Side-chain replacements in a minibinder for a single cache domain-containing protein

The target is a single cache domain-containing protein from Plasticicumulans.

Target sequence: MKAVKFLSALMTSTVLAFSMVSAAHAWSTEKEARTLLKDAETYIQEKGQEAALAEFSKNPGPFVRNDLYVFALDEKGNYLASGADSRLIGKPIMAADAAGNPVGPRILEVANKSPAGGDVEYMWLNRSVNKVQKKVSHVKRVGDIVIGVGNYLPNN

Starting binder, the first reference: DEEIFEKVFPKIKKEIDKHYPKGIDEDQLTSVVLKSFIKAGLDIDDPEEAKLLPKLMKKTLKYIKSQ

Co-folded model of the target and the binder:
Amino acid sequence: MKAVKFLSALMTSTVLAFSMVSAAHAWSTEKEARTLLKDAETYIQEKGQEAALAEFSKNPGPFVRNDLYVFALDEKGNYLASGADSRLIGKPIMAADAAGNPVGPRILEVANKSPAGGDVEYMWLNRSVNKVQKKVSHVKRVGDIVIGVGNYLPNN
Amino acid sequence: DEEIFEKVFPKIKKEIDKHYPKGIDEDQLTSVVLKSFIKAGLDIDDPEEAKLLPKLMKKTLKYIKSQ
Repeated sequence: MKAVKFLSALMTSTVLAFSMVSAAHAWSTEKEARTLLKDAETYIQEKGQEAALAEFSKNPGPFVRNDLYVFALDEKGNYLASGADSRLIGKPIMAADAAGNPVGPRILEVANKSPAGGDVEYMWLNRSVNKVQKKVSHVKRVGDIVIGVGNYLPNN
Repeated sequence: DEEIFEKVFPKIKKEIDKHYPKGIDEDQLTSVVLKSFIKAGLDIDDPEEAKLLPKLMKKTLKYIKSQ
């Protein structure tokens, strides 16, 4: 029954390839964002903060995956690293709510509230589809810095 | 800063008046401001340009509340 097993494996491979193409057509999932955040934390633990911050800021690089990238903030809410654009380094995060309050202080508060960190929502540009969408950033403290990865939610 | 703000903000007001005559929620307000900023050729990843975003948000909310 080798032909039946071979056909089943081929059909499974075809379905997986087709599903993978469909899943990668727009933007990344929450699970993928949380995985990248965990990988970033592990990289800090294994390679040290300085090496990690340099790696996070490379675009293209191992910490830029589809529409996902890692950002890092100091205790004042200024960028230490960004996979979006290295020009941000040394500047405060300027994403803001409708009242014009920058989200940096809220990110720091959420990341510092528990060892697991937390989530912060705000509107931002999804460059992979060139649309303004709601972004959920998963943020946590690692040593003296806060790291985050945000995924986008579908528009209504 | 002031010159760019005066160029972009009237377009934000026009967009709100045209597409949200019944009212606008917080996500819609933020989206209009971001879209107008980007359409004006400004870069949300350039810190000198992006610093205008909180100001545009605040002014837009004030405009909505004054109606």

All structures and effects described here are computed predictions, not measurements.

1. The binder's Ser31, in helix 2, grazes the target's Met123 and Val132. What does S31T do? Result: It is expected to hurt badly. The mutant has no reliable binding pose, perhaps because the extra methyl group lacks room.

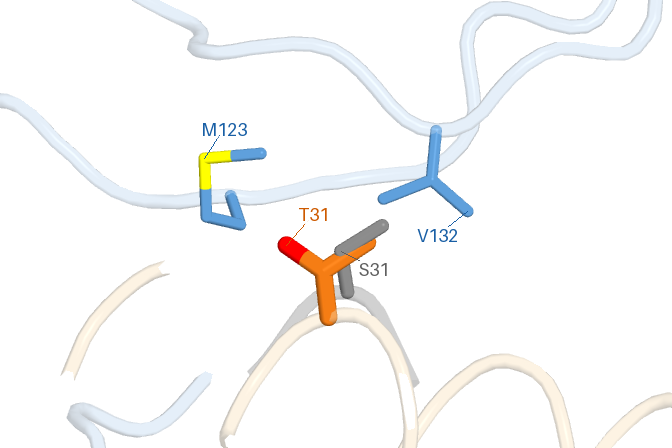
S31T beside target Met123 and Val132, with the old side chain gray, the new one orange and target residues blue. These views use one predicted model apiece and draw its polar contacts as dashes; the text follows the consensus of the predictions, so the two can differ.

2. Binder loop residue Asp45 forms a salt bridge with target Arg127 and lies against the like-charged Asp85. How does the longer acid of D45E fare? Result: This replacement is expected to hurt. Glu45 keeps the bridge and leaves Asp85, so the contacts offer no clear explanation.

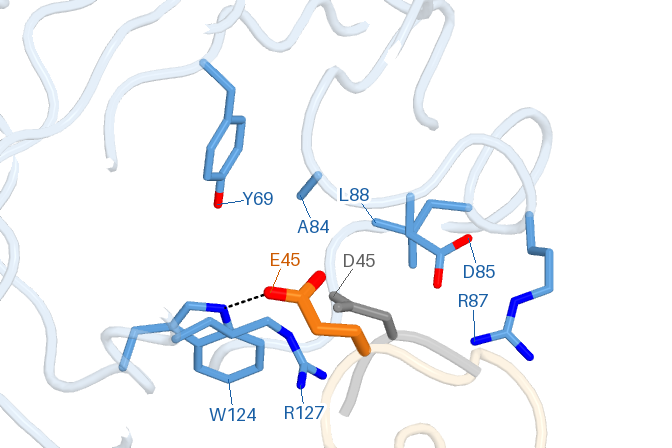
D45E with target Asp85, Arg87 and Arg127.

3. In binder helix 2, Asp27 rests on target Met123 and pairs with Lys134. What follows from D27Y? Result: The mutant is expected to hurt severely, and no dependable pose emerges. Tyrosine cannot form the salt bridge and adds bulk, either of which could matter.

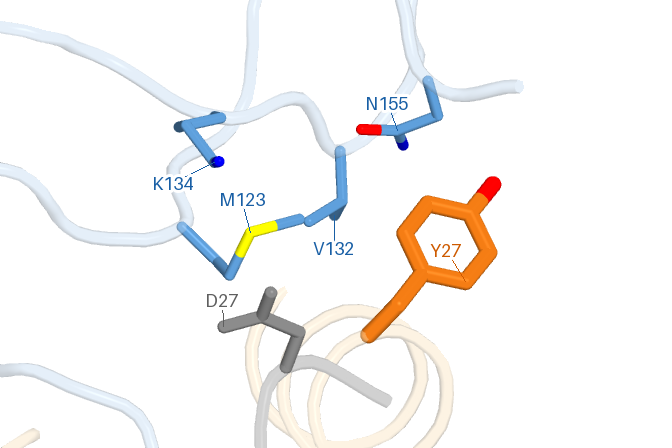
D27Y near target Met123 and Lys134.

4. Leu34, also in binder helix 2, sits against the target's Met123, Trp124 and Val132. Does L34I make a difference? Result: It is expected to help, and becomes the reference. Ile34 touches the same three residues, so its branching may simply fit this hydrophobic strand surface better. Binder Asp43 also moves away from the target's like-charged Asp85.

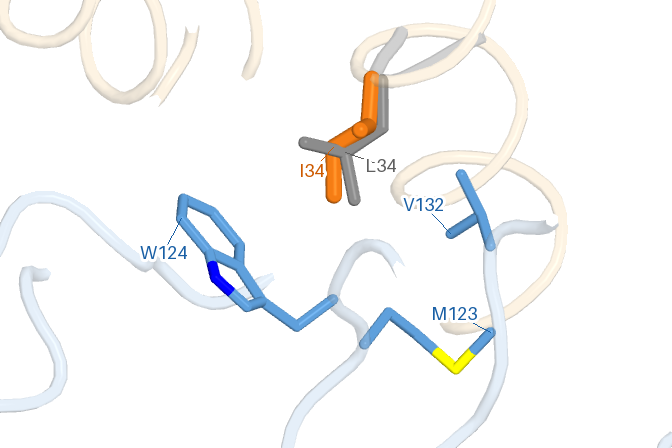
L34I with target Met123, Trp124 and Val132.

5. Further along that helix, binder Ile38 contacts target Leu125. What happens when I38V removes one carbon? Result: Here the replacement is expected to hurt greatly, leaving no convincing pose. This reference may depend on the Leu125 contact.

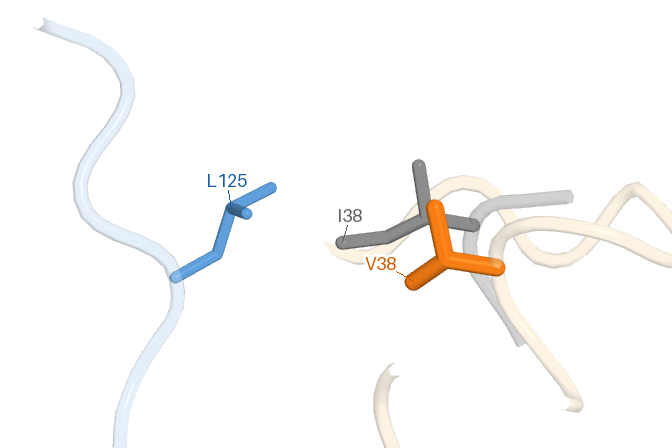
I38V beside target Leu125.

6. Binder Ile38 meets target Leu125, while Leu61 in helix 3 meets Ala99. What about I38Y + L61Q? Result: The pair is expected to hurt badly. The binder adopts a different pose, with Tyr38 against target Asp97, Ala98 and Met123, and Gln61 hydrogen-bonded to Asn130. These contacts apparently cannot make up for the original arrangement, though neither replacement can be blamed alone.

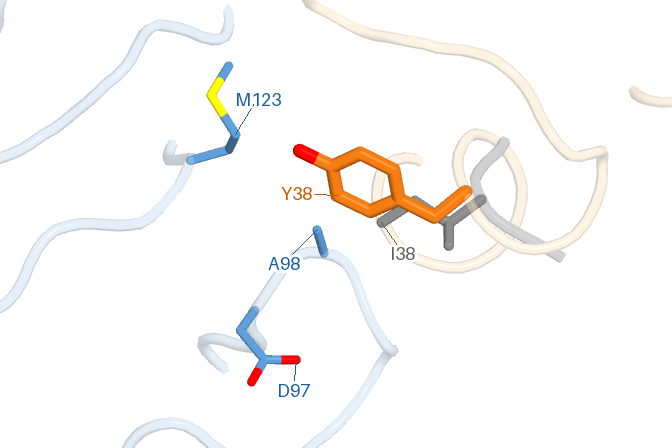
I38Y with target Asp97, Ala98 and Met123, the two binders superimposed.

7. Met57, in binder helix 3, lies on Gly100 in a target loop. How does an aromatic ring do there, in M57F? Result: It is expected to hurt considerably, and the pose becomes uncertain. A rigid ring may be too broad to settle so close to the loop's backbone.

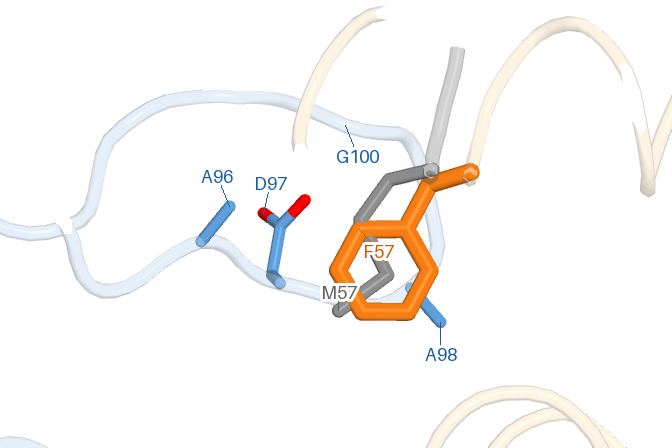
M57F near target Ala96, Asp97, Ala98 and Gly100.

8. Early in binder helix 3, Pro47 touches target Arg87, Leu88 and Lys91, and Ala50 touches Met94. What is the effect of P47E + A50H? Result: Together they are expected to hurt severely, with no trustworthy pose. Glutamate could in principle pair with the basic residues, but losing proline's shape or crowding Met94 with histidine may outweigh that.

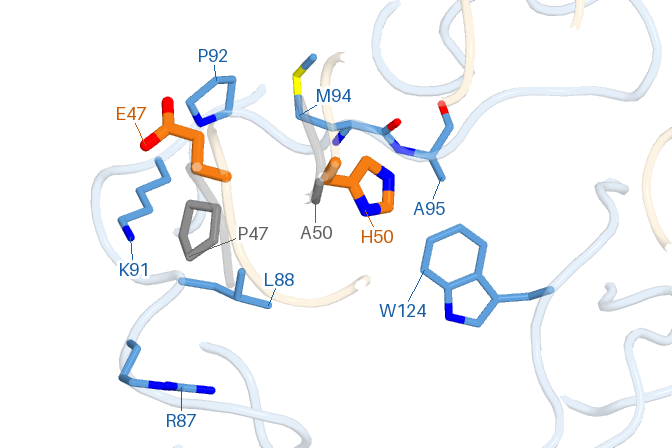
P47E + A50H near target Arg87, Leu88, Lys91 and Met94.

9. Binder loop residue Ile44 contacts target Trp124 and Leu125, and binder Met57 contacts Gly100. Where does I44V + M57L lead? Result: This mutant is expected to help and is the new reference. Val44 keeps only Trp124, while Leu57 covers Ala96, Ala98 and Gly100. Binder Pro54 gains target Pro102, and binder Leu29 loses Ala98. Leucine may suit this loop of small residues, but the credit belongs to the pair.

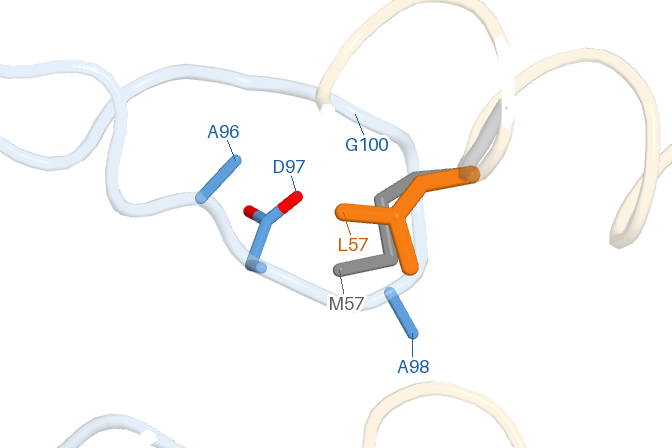
M57L with target Ala96, Ala98 and Gly100.

10. Binder Ile38 still rests on target Leu125. What does I38V do in this reference? Result: It is now expected to help, and is carried forward. Val38 only brushes Leu125 and Asn130. Binder Ser31 settles onto target Val132, while binder Ile34, Lys51 and Pro54 lose Met123, Met94 and Ala96, respectively. The contacts do not readily explain the gain. Since only I44V + M57L separates this mutant from the fifth, that pair probably changes which side chain fits at 38.

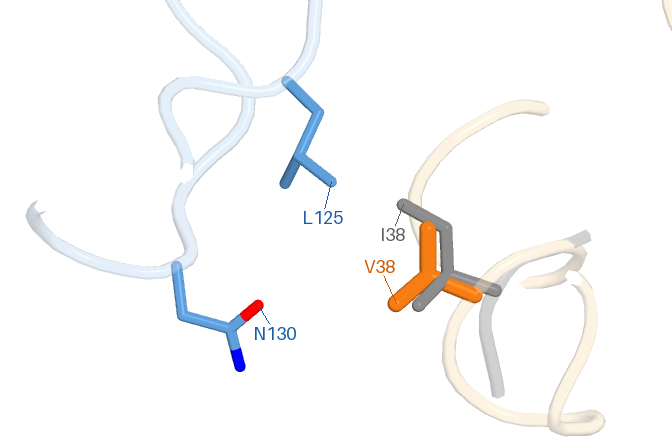
I38V with target Leu125 and Asn130.

11. Binder Val44 now touches target Trp124 and Leu125, and Pro54 in helix 3 touches Met94 and Gly100. How does V44P + P54H compare? Result: It is expected to make little difference, so the reference stays. Pro44 retains Trp124, and His54 adds Ala96 and a hydrogen bond to the Met94 backbone. Binder Asp45 trades target Asp85 for Leu88, and Pro47 gains Pro92, but binder Asp43 and Asp46 lose their salt bridges to Arg87. Gains and losses may cancel.

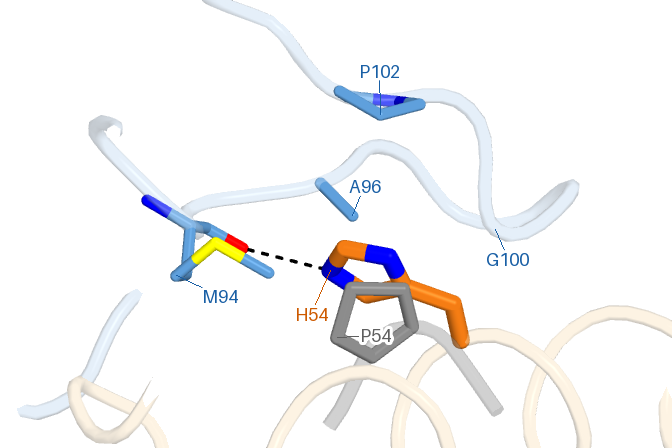
P54H with target Met94, Ala96 and Gly100.

12. The binder's Asp45 bridges to target Arg127 beside Asp85, and its Ala50 lies on Met94. What comes of the more hydrophobic D45L + A50I? Result: The mutant is expected to hurt badly and has no reliable pose. The lost charge, crowding at Met94, or both could be responsible.

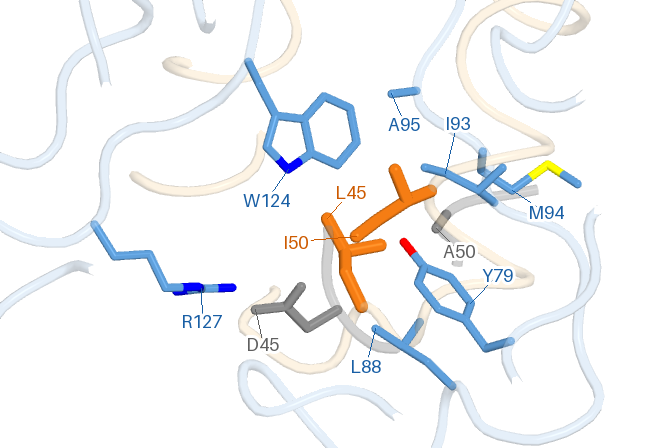
D45L + A50I near target Met94, Trp124 and Arg127.

13. Binder Ser31 now sits against target Val132. How does S31T fare in this setting? Result: Again it is expected to hurt severely, without a dependable pose. The same outcome in two references suggests little tolerance for a branched side chain here.

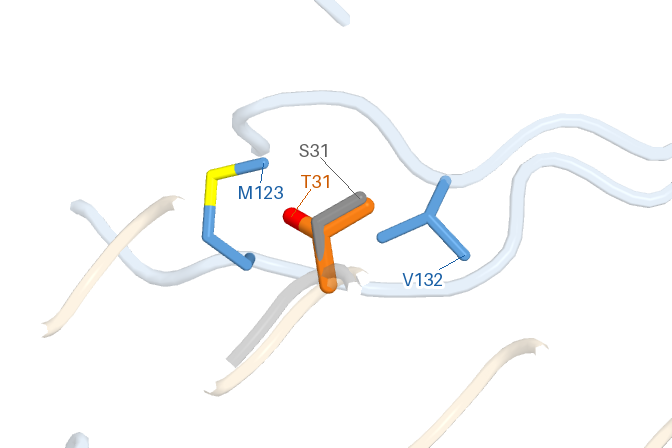
S31T beside target Met123 and Val132.

14. Binder Pro54 lies over target Met94 and Gly100. What does P54H do by itself? Result: Alone, it is expected to hurt greatly, and no convincing pose remains. Histidine was tolerated alongside V44P, so it may need an adjustment of the binder's loop to fit.

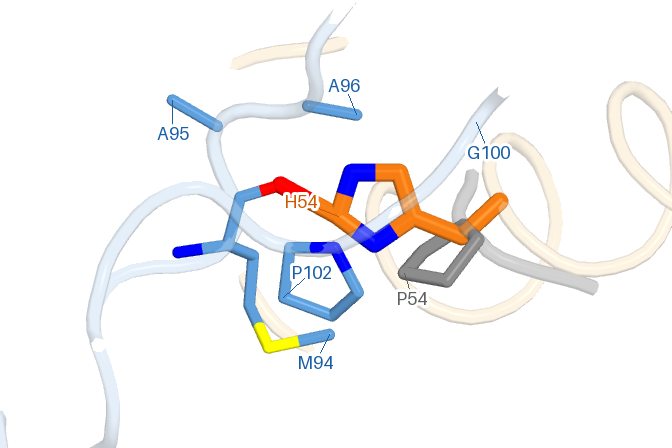
P54H near target Met94, Ala96 and Gly100.

15. Binder Asp45 pairs with target Arg127, and Leu53 in helix 3 leans on Trp124. What if both become amides, in D45N + L53Q? Result: The combination is expected to hurt badly, leaving the pose uncertain. It removes both a charge and a hydrophobic partner for tryptophan, and their effects cannot be separated.

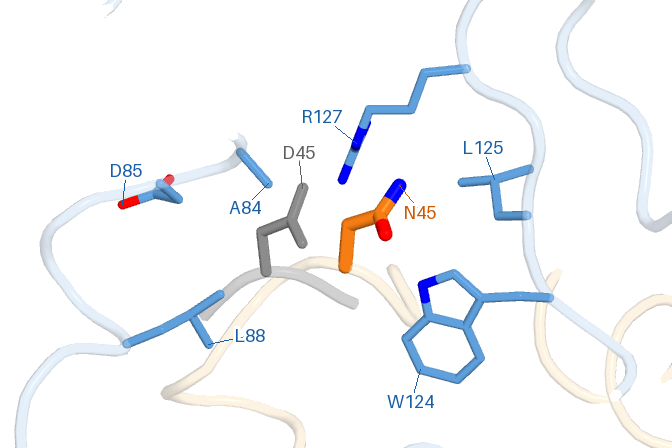
D45N near target Asp85, Trp124 and Arg127.

16. Binder loop residue Asp25 has no lasting target contact, while Val44 touches Trp124 and Leu125. How does D25T + V44P turn out? Result: It is expected to hurt, so the reference stands. Thr25 makes no steady contact either, and Pro44 keeps both partners, leaving the decline unexplained by contacts.

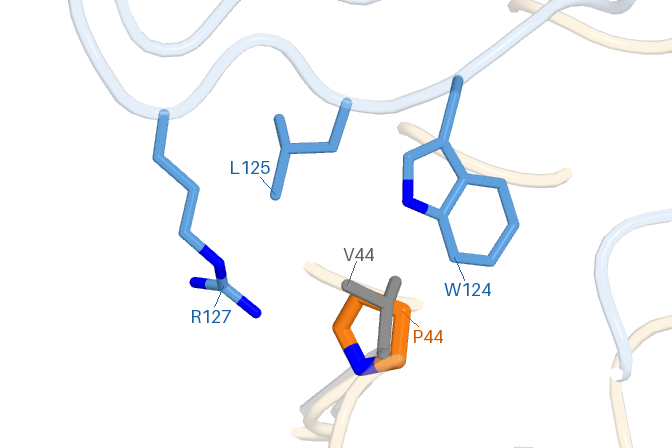
V44P with target Trp124, Leu125 and Arg127.

The best design is the tenth mutant, which carries L34I + I38V + I44V + M57L. It is predicted to be far better than the start, with a confidently modelled interface.

Final sequence: DEEIFEKVFPKIKKEIDKHYPKGIDEDQLTSVVIKSFVKAGLDVDDPEEAKLLPKLLKKTLKYIKSQ

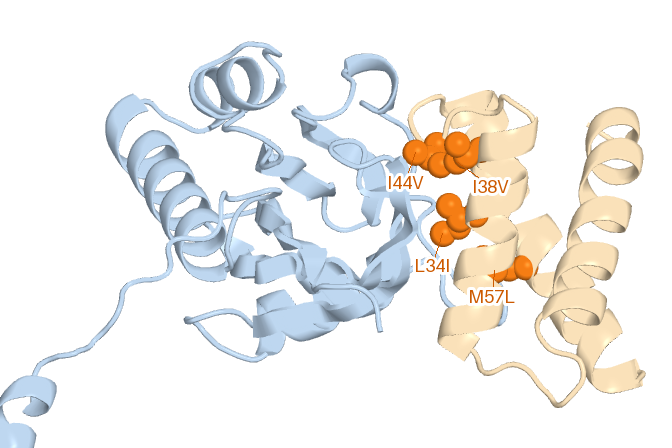
The final complex, with the target pale blue, the binder pale orange and side chains that differ from the start as orange spheres.

Against this target, the predictions favor modestly sized aliphatic side chains on the strand surface formed by Met123, Trp124, Leu125 and Val132. The binder supplies Ile34, Val44 and Leu53 there, with a small serine at 31. Valine is preferred at 38 only once Val44 and Leu57 are present. Along the target's loop from Met94 to Gly100, the favored binder residues are the compact Ala50 and Pro54, followed by Leu57 and Leu61.

The predictions also favor keeping acids opposite the target's basic residues: binder Asp27 for Lys134, Asp43 and Asp46 for Arg87, and Asp45 for Arg127, where aspartate outperforms glutamate. Binder Pro47 rests beside them on target Arg87 and Lys91.

The replacements to avoid are threonine at 31, tyrosine at 27, phenylalanine at 57 and histidine alone at 54. Enlarging Ala50 or neutralizing Asp45 also looks unfavorable, though each was tried only in pairs. Close fit appears to count for more than added bulk, and a replacement's predicted value can depend on the rest of the binder.